# A nanobody against a bacterial RelE/StbE toxin

Greasy side chains gain from being buried, while charged and polar groups pay for leaving water unless they find a partner. This site on a type II toxin-antitoxin mRNA interferase of the RelE/StbE family mixes both kinds across helices and strands, so a binder must satisfy them together.

Target: MLKLSYTSQFKRDYKRYEHNKTVVDALQEALNKLITEIPLPAKYKDHQLKGNLNNCRECHLTPDVLLLYRIQDEVLILVRIGTHSNLFN

Starting nanobody: QVQLVETGGGLVQAGGSLRLSCATSGFDLDDYDLGWYRQAPGKERELVASITLRRVLIYADSVKGRFTISRDNAKNTISLEMNSLKPDDTAVYYCNIRDIENGGIQNWGQGTQVTVSS

Modelled complex:
Amino acid sequence: MLKLSYTSQFKRDYKRYEHNKTVVDALQEALNKLITEIPLPAKYKDHQLKGNLNNCRECHLTPDVLLLYRIQDEVLILVRIGTHSNLFN
Amino acid sequence: QVQLVETGGGLVQAGGSLRLSCATSGFDLDDYDLGWYRQAPGKERELVASITLRRVLIYADSVKGRFTISRDNAKNTISLEMNSLKPDDTAVYYCNIRDIENGGIQNWGQGTQVTVSS
Repeated sequence: MLKLSYTSQFKRDYKRYEHNKTVVDALQEALNKLITEIPLPAKYKDHQLKGNLNNCRECHLTPDVLLLYRIQDEVLILVRIGTHSNLFN
Repeated sequence: QVQLVETGGGLVQAGGSLRLSCATSGFDLDDYDLGWYRQAPGKERELVASITLRRVLIYADSVKGRFTISRDNAKNTISLEMNSLKPDDTAVYYCNIRDIENGGIQNWGQGTQVTVSS
């Protein structure tokens, strides 16, 4: 199993969503699969980002809420969570 | 000073149940990731279950559906309810509290032995 870590920015981002059951339930399912390196279901649209973020992956916890993460040195790192405009604005 | 004390281990028949408890002091449990790990002889310590991000539950595949992690902030306790125990669950079980932000520090209890006989 991968070790879990998250950035300070993820922790701040997450405060907005911690009471959103739909987001939290999706995050829970995603983390349980990612930490065991099981592929995410297709609905998450999991993919590698390009350009300056090519060491990160993105998946959709809901149609509007994205999880940015990377796997480095057997650590699953949660980088950001939020809407496309919040993350890329 | 951090204190984590595990209780509730013991000898149980396969198919049985145990409830482990971890008494904590000096922590606001909302500020940390909470976990139960186990180590069998000759094996590395492995994650069994955790509560991360205050309410996100993570389970090892081998215990999913059989074990339940919970916490009680008022009593400063972290619990592991173990059902349908198997001989392969035999290990020392450790309570863990950590701040995993940017590779933060971990705190461990002394462990409690769980032995499941066939």

All structures and binding changes here are computed, and none is confirmed by experiment. Numbering runs sequentially along each chain, not by an antibody scheme. Each mutant is made from and compared with the incumbent, the best design so far. Replacements are always in the binder, and the residues they contact are the target's.

## CDR2 and the helical face

True or false: changing leucine 53 to alanine is predicted to favor binding.

Result: False; predicted binding falls sharply. Leu53 nestles against the target's Tyr6, Phe10 and Tyr14, with a backbone hydrogen bond to Tyr14. The mutant has no reliable docked arrangement, perhaps because a methyl group cannot fill this aromatic patch.

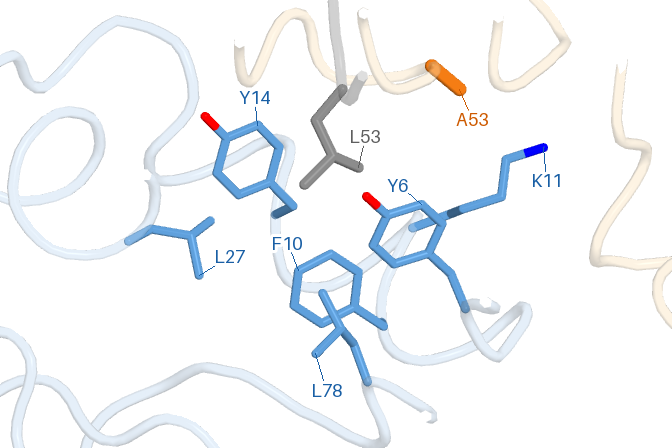
Leucine 53 to alanine near target Tyr6, Phe10 and Tyr14, with the old side chain gray, the new one orange and target residues blue. Each close-up shows one of several predicted models, with close polar atoms joined by dashes; the text counts only contacts that most of the models share.

If we change aspartate 33 to glutamine and valine 56 to leucine, should we expect improvement?

Result: No, expect a decline. Asp33 hydrogen-bonds to Tyr6 and rests against it, whereas Gln33 only grazes Leu4. Leu56 trades Gln28 for Val24 and Leu27. CDR3 gains contacts, but either replacement could cause the net loss.

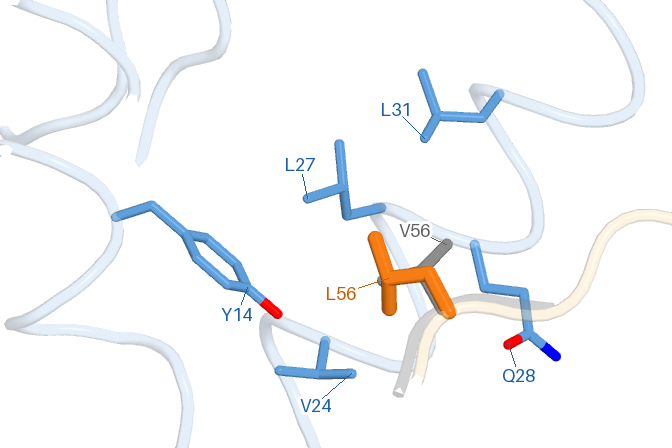
Valine 56 to leucine near target Val24, Leu27 and Gln28.

Would changing valine 56 to isoleucine make binding weaker or stronger?

Result: Stronger, the prediction says, and this mutant becomes the incumbent. Ile56 keeps valine's contact with Gln28 and adds Leu27 and Leu31. The extra carbon probably buries more hydrophobic helix surface while preserving valine's branching.

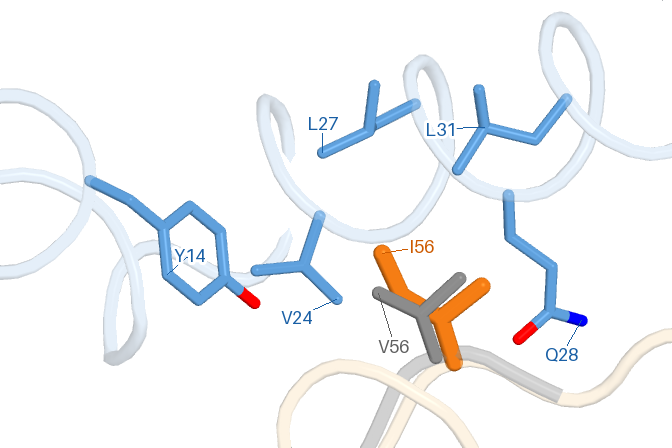
Valine 56 to isoleucine near target Leu27, Gln28 and Leu31.

True or false: changing isoleucine 58 to phenylalanine is predicted to favor binding.

Result: False; it is expected to disfavor binding. Ile58 lies against Asn32 and Ile35, but the ring keeps only Ile35. Binder Tyr59 loses its backbone bond to Asn32 and binder Leu47 leaves Met1, suggesting that the bulk displaces its neighbors.

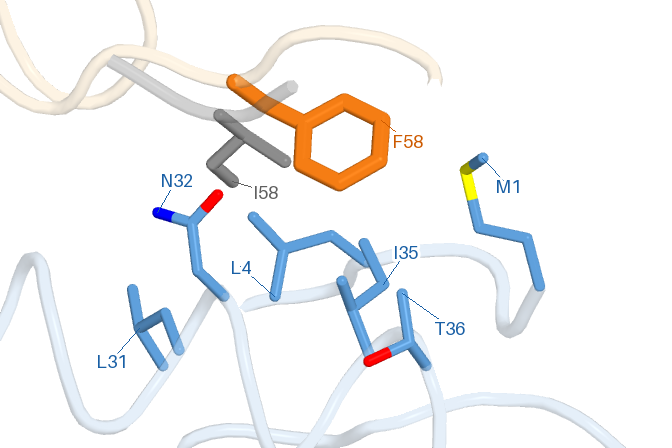
Isoleucine 58 to phenylalanine near target Met1, Asn32 and Ile35.

## Around the target's first strand

If we change arginine 98 to tyrosine, should we expect improvement?

Result: No, expect a decline. Arg98 hydrogen-bonds to the backbone of Leu4, while Tyr98 finds no lasting partner. Arginine's long, flexible donor seems suited to reaching this strand.

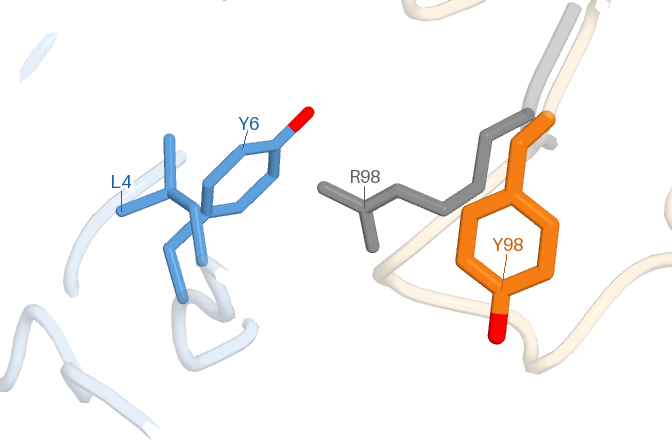
Arginine 98 to tyrosine near target Leu4 and Tyr6.

Would changing threonine 52 to valine and glutamate 101 to aspartate make binding weaker or stronger?

Result: Stronger, by prediction, and the incumbent takes both replacements. Val52 stays against Leu4 but gives up threonine's hydrogen bond to Tyr6. Asp101 preserves the salt bridge to Lys11. A methyl may be easier to bury than a hydroxyl, though neither replacement is tested alone.

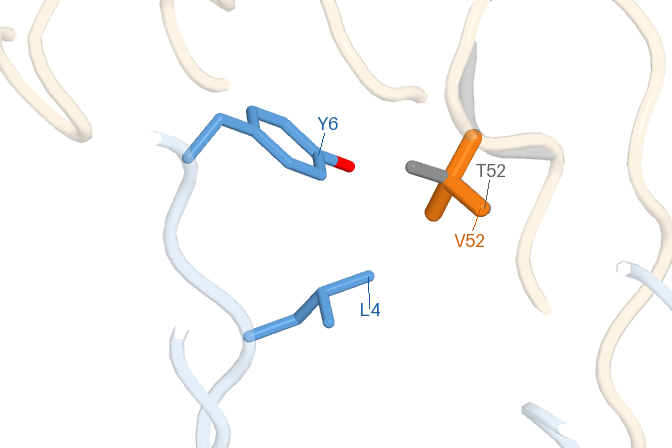
Threonine 52 to valine near target Leu4 and Tyr6.

True or false: changing isoleucines 58 and 100 to leucine is predicted to favor binding.

Result: False; modelled binding is essentially unaffected, so the incumbent stays. Leu58 adds Leu31 to the Asn32 and Ile35 contacts. Leu100 exchanges packing against Tyr6 and Lys11 for a backbone bond to Lys11. These shifts may be minor or may cancel.

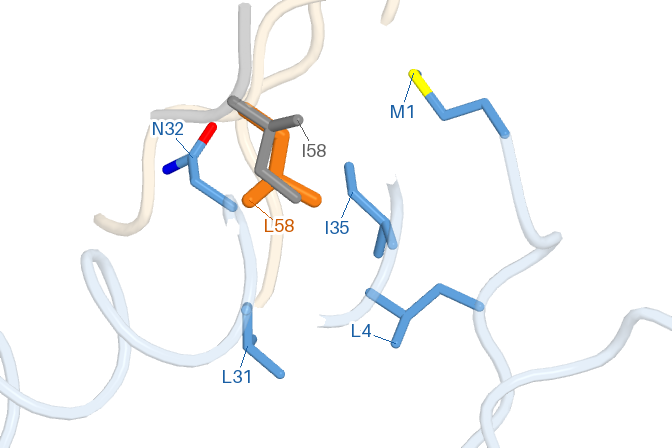
Isoleucine 58 to leucine near target Leu31, Asn32 and Ile35.

## The aromatic patch and its polar rim

If we change leucine 53 to valine and aspartate 101 to glutamate, should we expect improvement?

Result: No, expect a steep decline. Val53 touches Tyr6 and Tyr14 but misses Phe10, and binder Arg55 loses its bond to His19. Glu101 still pairs with Lys11, so valine's short reach is the likelier cause.

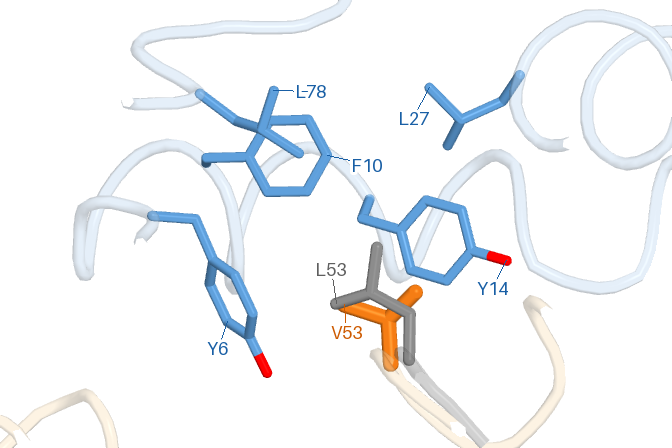
Leucine 53 to valine near target Tyr6, Phe10 and Tyr14.

Would changing isoleucine 100 to valine make binding weaker or stronger?

Result: Probably neither; predicted binding is roughly equal, and isoleucine stays. Val100 retains Tyr6 and loses Lys11. Binder Leu53's backbone bond to Tyr14 also disappears, so neither lost contact looks essential.

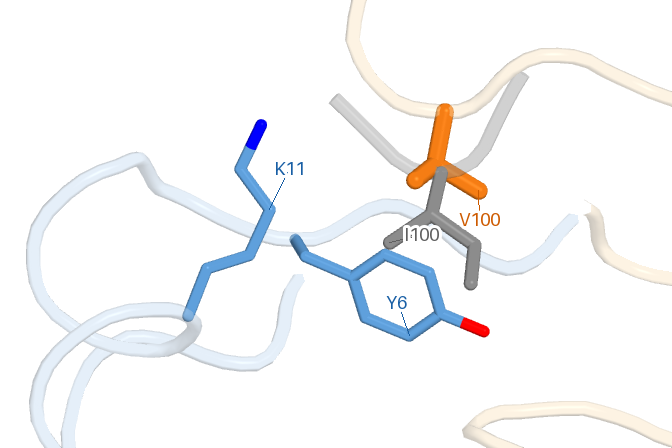
Isoleucine 100 to valine near target Tyr6 and Lys11.

True or false: changing leucine 53 to phenylalanine and isoleucine 58 to tryptophan is predicted to favor binding.

Result: False; predicted binding is far poorer. The model cannot place this mutant with confidence, so no new contacts can be described. Either ring might overcrowd a space that an aliphatic chain fits.

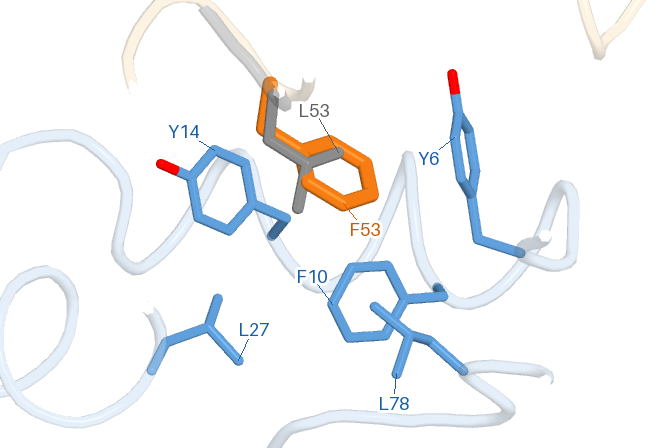
Leucine 53 to phenylalanine near target Tyr6, Phe10 and Tyr14.

If we change valine 52 to phenylalanine and arginine 55 to glutamate, should we expect improvement?

Result: No, expect a decline. Phe52 reaches beyond Leu4 to Tyr6, Leu31 and Leu78. Glu55 gains a hydrogen bond to Tyr14 but forfeits arginine's bonds to His19 and the Glu18 backbone. It also brings negative charge near Glu18, a repulsion that may outweigh the added packing.

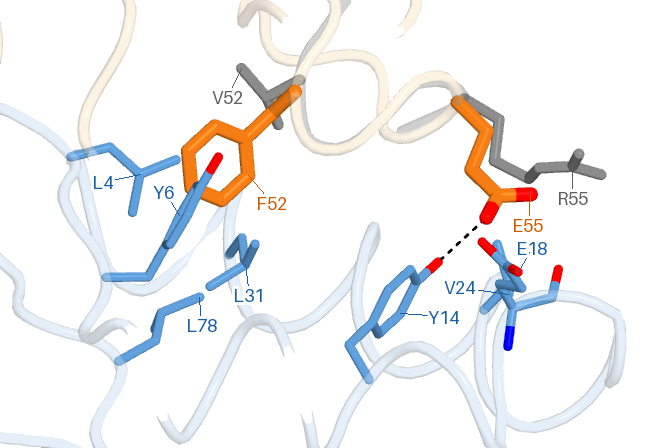
Valine 52 to phenylalanine and arginine 55 to glutamate near target Leu4, Tyr6, Tyr14 and Glu18.

Would changing leucine 57 to glutamine and asparagine 102 to tyrosine make binding weaker or stronger?

Result: Probably neither; the predictions are about level, and the incumbent stands. Residue 57 bonds to Gln28 and Asn32 through its backbone, which glutamine does equally well. Asn102 only brushes Lys11, and Tyr102 makes no consistent contact.

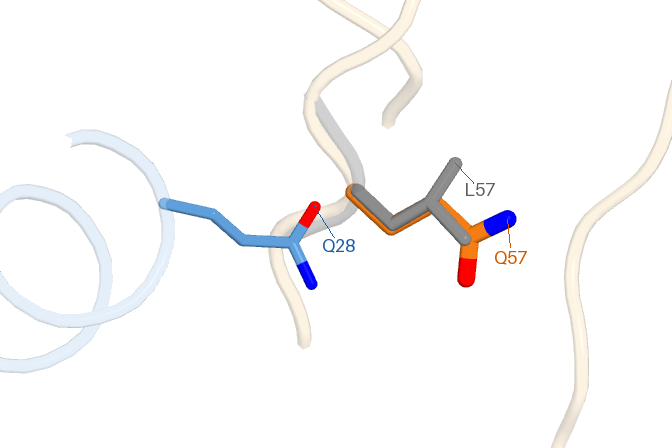
Leucine 57 to glutamine beside target Gln28.

True or false: changing leucine 53 to glycine and arginine 55 to glutamine is predicted to favor binding.

Result: False; modelled binding drops greatly. Gly53 scarcely meets Tyr6 and Tyr14. Gln55 keeps Val24 and the Glu18 backbone but loses His19. Given the alanine mutant, the emptied aromatic patch is probably the main cost.

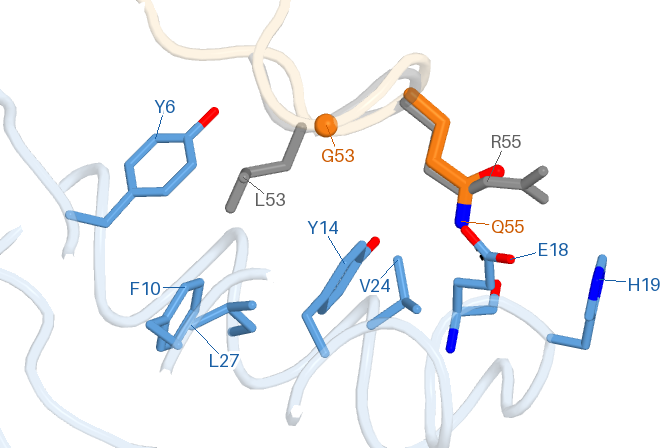
Leucine 53 to glycine and arginine 55 to glutamine near target Tyr6, Tyr14, Glu18 and His19.

If we change leucine 53 to tyrosine and aspartate 101 to asparagine, should we expect improvement?

Result: No, expect a large decline. Tyr53 keeps Tyr6 and Tyr14 but meets Lys11 instead of Phe10. Neutral Asn101 reduces the Lys11 salt bridge to a hydrogen bond. Binder Arg54 and Arg55 also lose their links to Glu18 and His19, respectively. Poor fit and lost charge may both contribute.

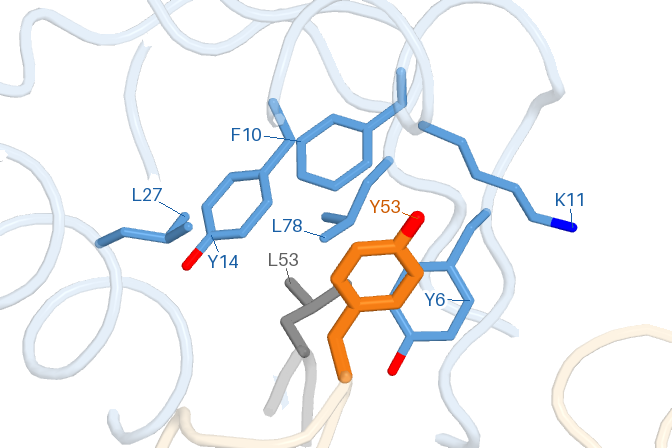
Leucine 53 to tyrosine near target Phe10, Lys11 and Tyr14.

## CDR3 and the backbone contacts

Would changing aspartate 101 to glutamate and glycine 103 to glutamine make binding weaker or stronger?

Result: Stronger, by prediction, making this the incumbent. Glu101 keeps the Lys11 salt bridge, and both it and binder Ile100 gain backbone bonds to that lysine. Where glycine has no stable contact, Gln103 lies along Ser5 and Tyr6, hydrogen-bonding to Ser5 and the Tyr6 backbone. This new grip on the strand plausibly helps, although the replacements' effects cannot be separated.

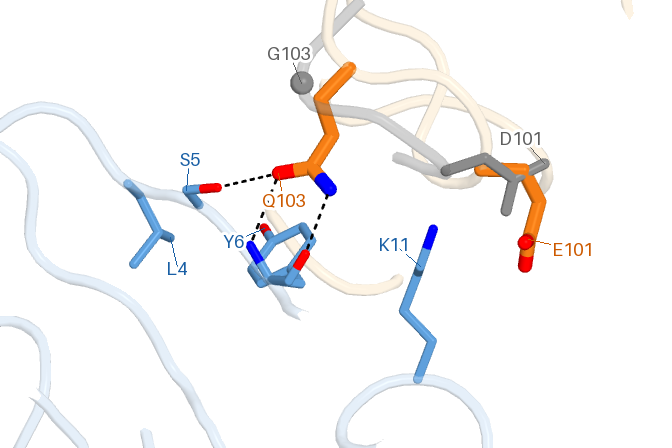
Aspartate 101 to glutamate and glycine 103 to glutamine near target Ser5, Tyr6 and Lys11.

True or false: changing isoleucine 100 to tryptophan is predicted to favor binding.

Result: False; weaker binding is expected. Trp100 keeps the backbone bond to Lys11 but leaves Tyr6 to lean on Lys11 and Tyr14. Because the leucine mutant loses Tyr6 without an overall penalty, bulk may matter more than that contact.

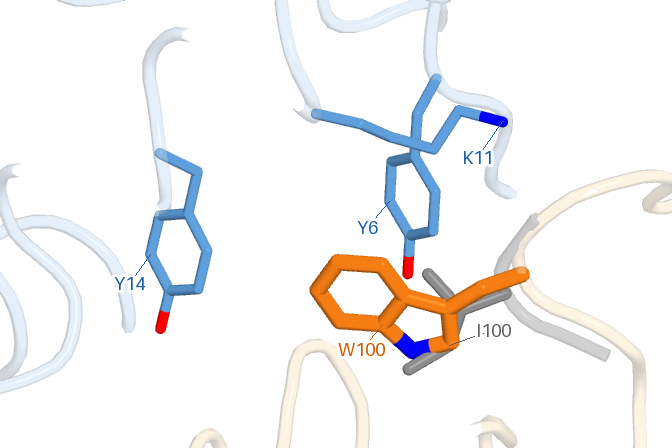
Isoleucine 100 to tryptophan near target Tyr6, Lys11 and Tyr14.

If we change tyrosine 59 to valine and arginine 98 to phenylalanine, should we expect improvement?

Result: No, expect a decline. Val59 preserves the backbone bond to Asn32. Phe98 loses the bond to Leu4, and binder Gln103 gives up most of its hold on the strand. The earlier tyrosine mutant points to position 98 as the likely cause.

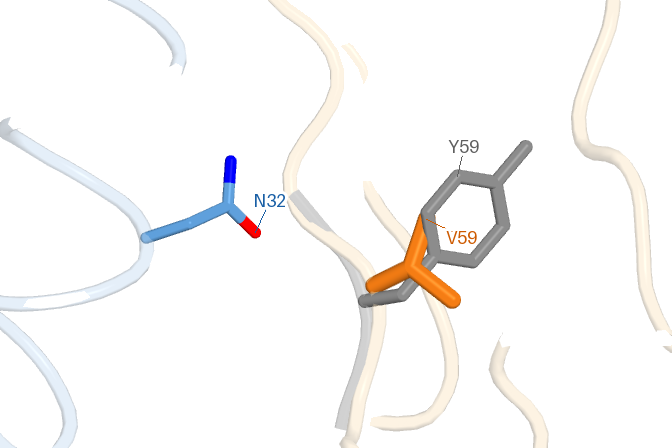
Tyrosine 59 to valine beside target Asn32.

## What the target wants

The best design carries Val52, Ile56 and Gln103, with position 101 back at glutamate. Its interface is confidently modelled, and it is predicted to bind far better than the start.

Final nanobody: QVQLVETGGGLVQAGGSLRLSCATSGFDLDDYDLGWYRQAPGKERELVASIVLRRILIYADSVKGRFTISRDNAKNTISLEMNSLKPDDTAVYYCNIRDIENQGIQNWGQGTQVTVSS

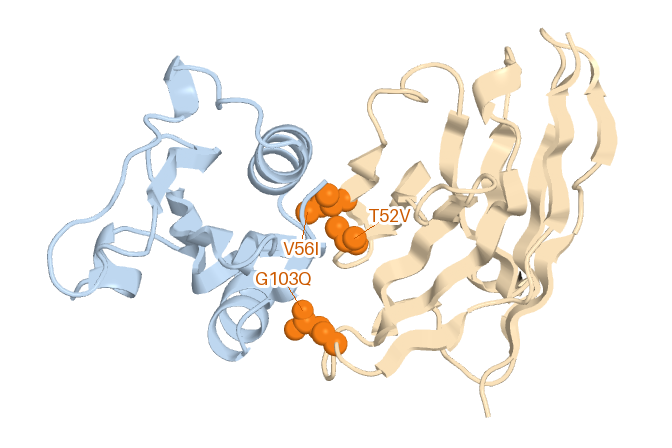
The final complex, target pale blue and binder pale orange, with side chains that differ from the start as orange spheres.

The predictions favor a core of medium-sized aliphatic side chains in CDR2. Binder Leu53 fits the target's Tyr6, Phe10 and Tyr14, and every mutant with a smaller or aromatic residue there fares far worse. Ile56 suits Leu27 and Leu31, isoleucine or leucine at 58 covers Ile35, and Val52 sits against Leu4.

Around this core, the favored designs pair binder Asp33 with Tyr6, Arg54 and Arg55 with Glu18 and His19, and an acid at 101 with Lys11. Arg98 and Gln103 hydrogen-bond to the target's strand. Positions 57 and 102 appear tolerant, as does 100 among aliphatic residues. The predictions argue against rings at 53, 58, 98 and 100 and, less certainly, against negative charge at 55.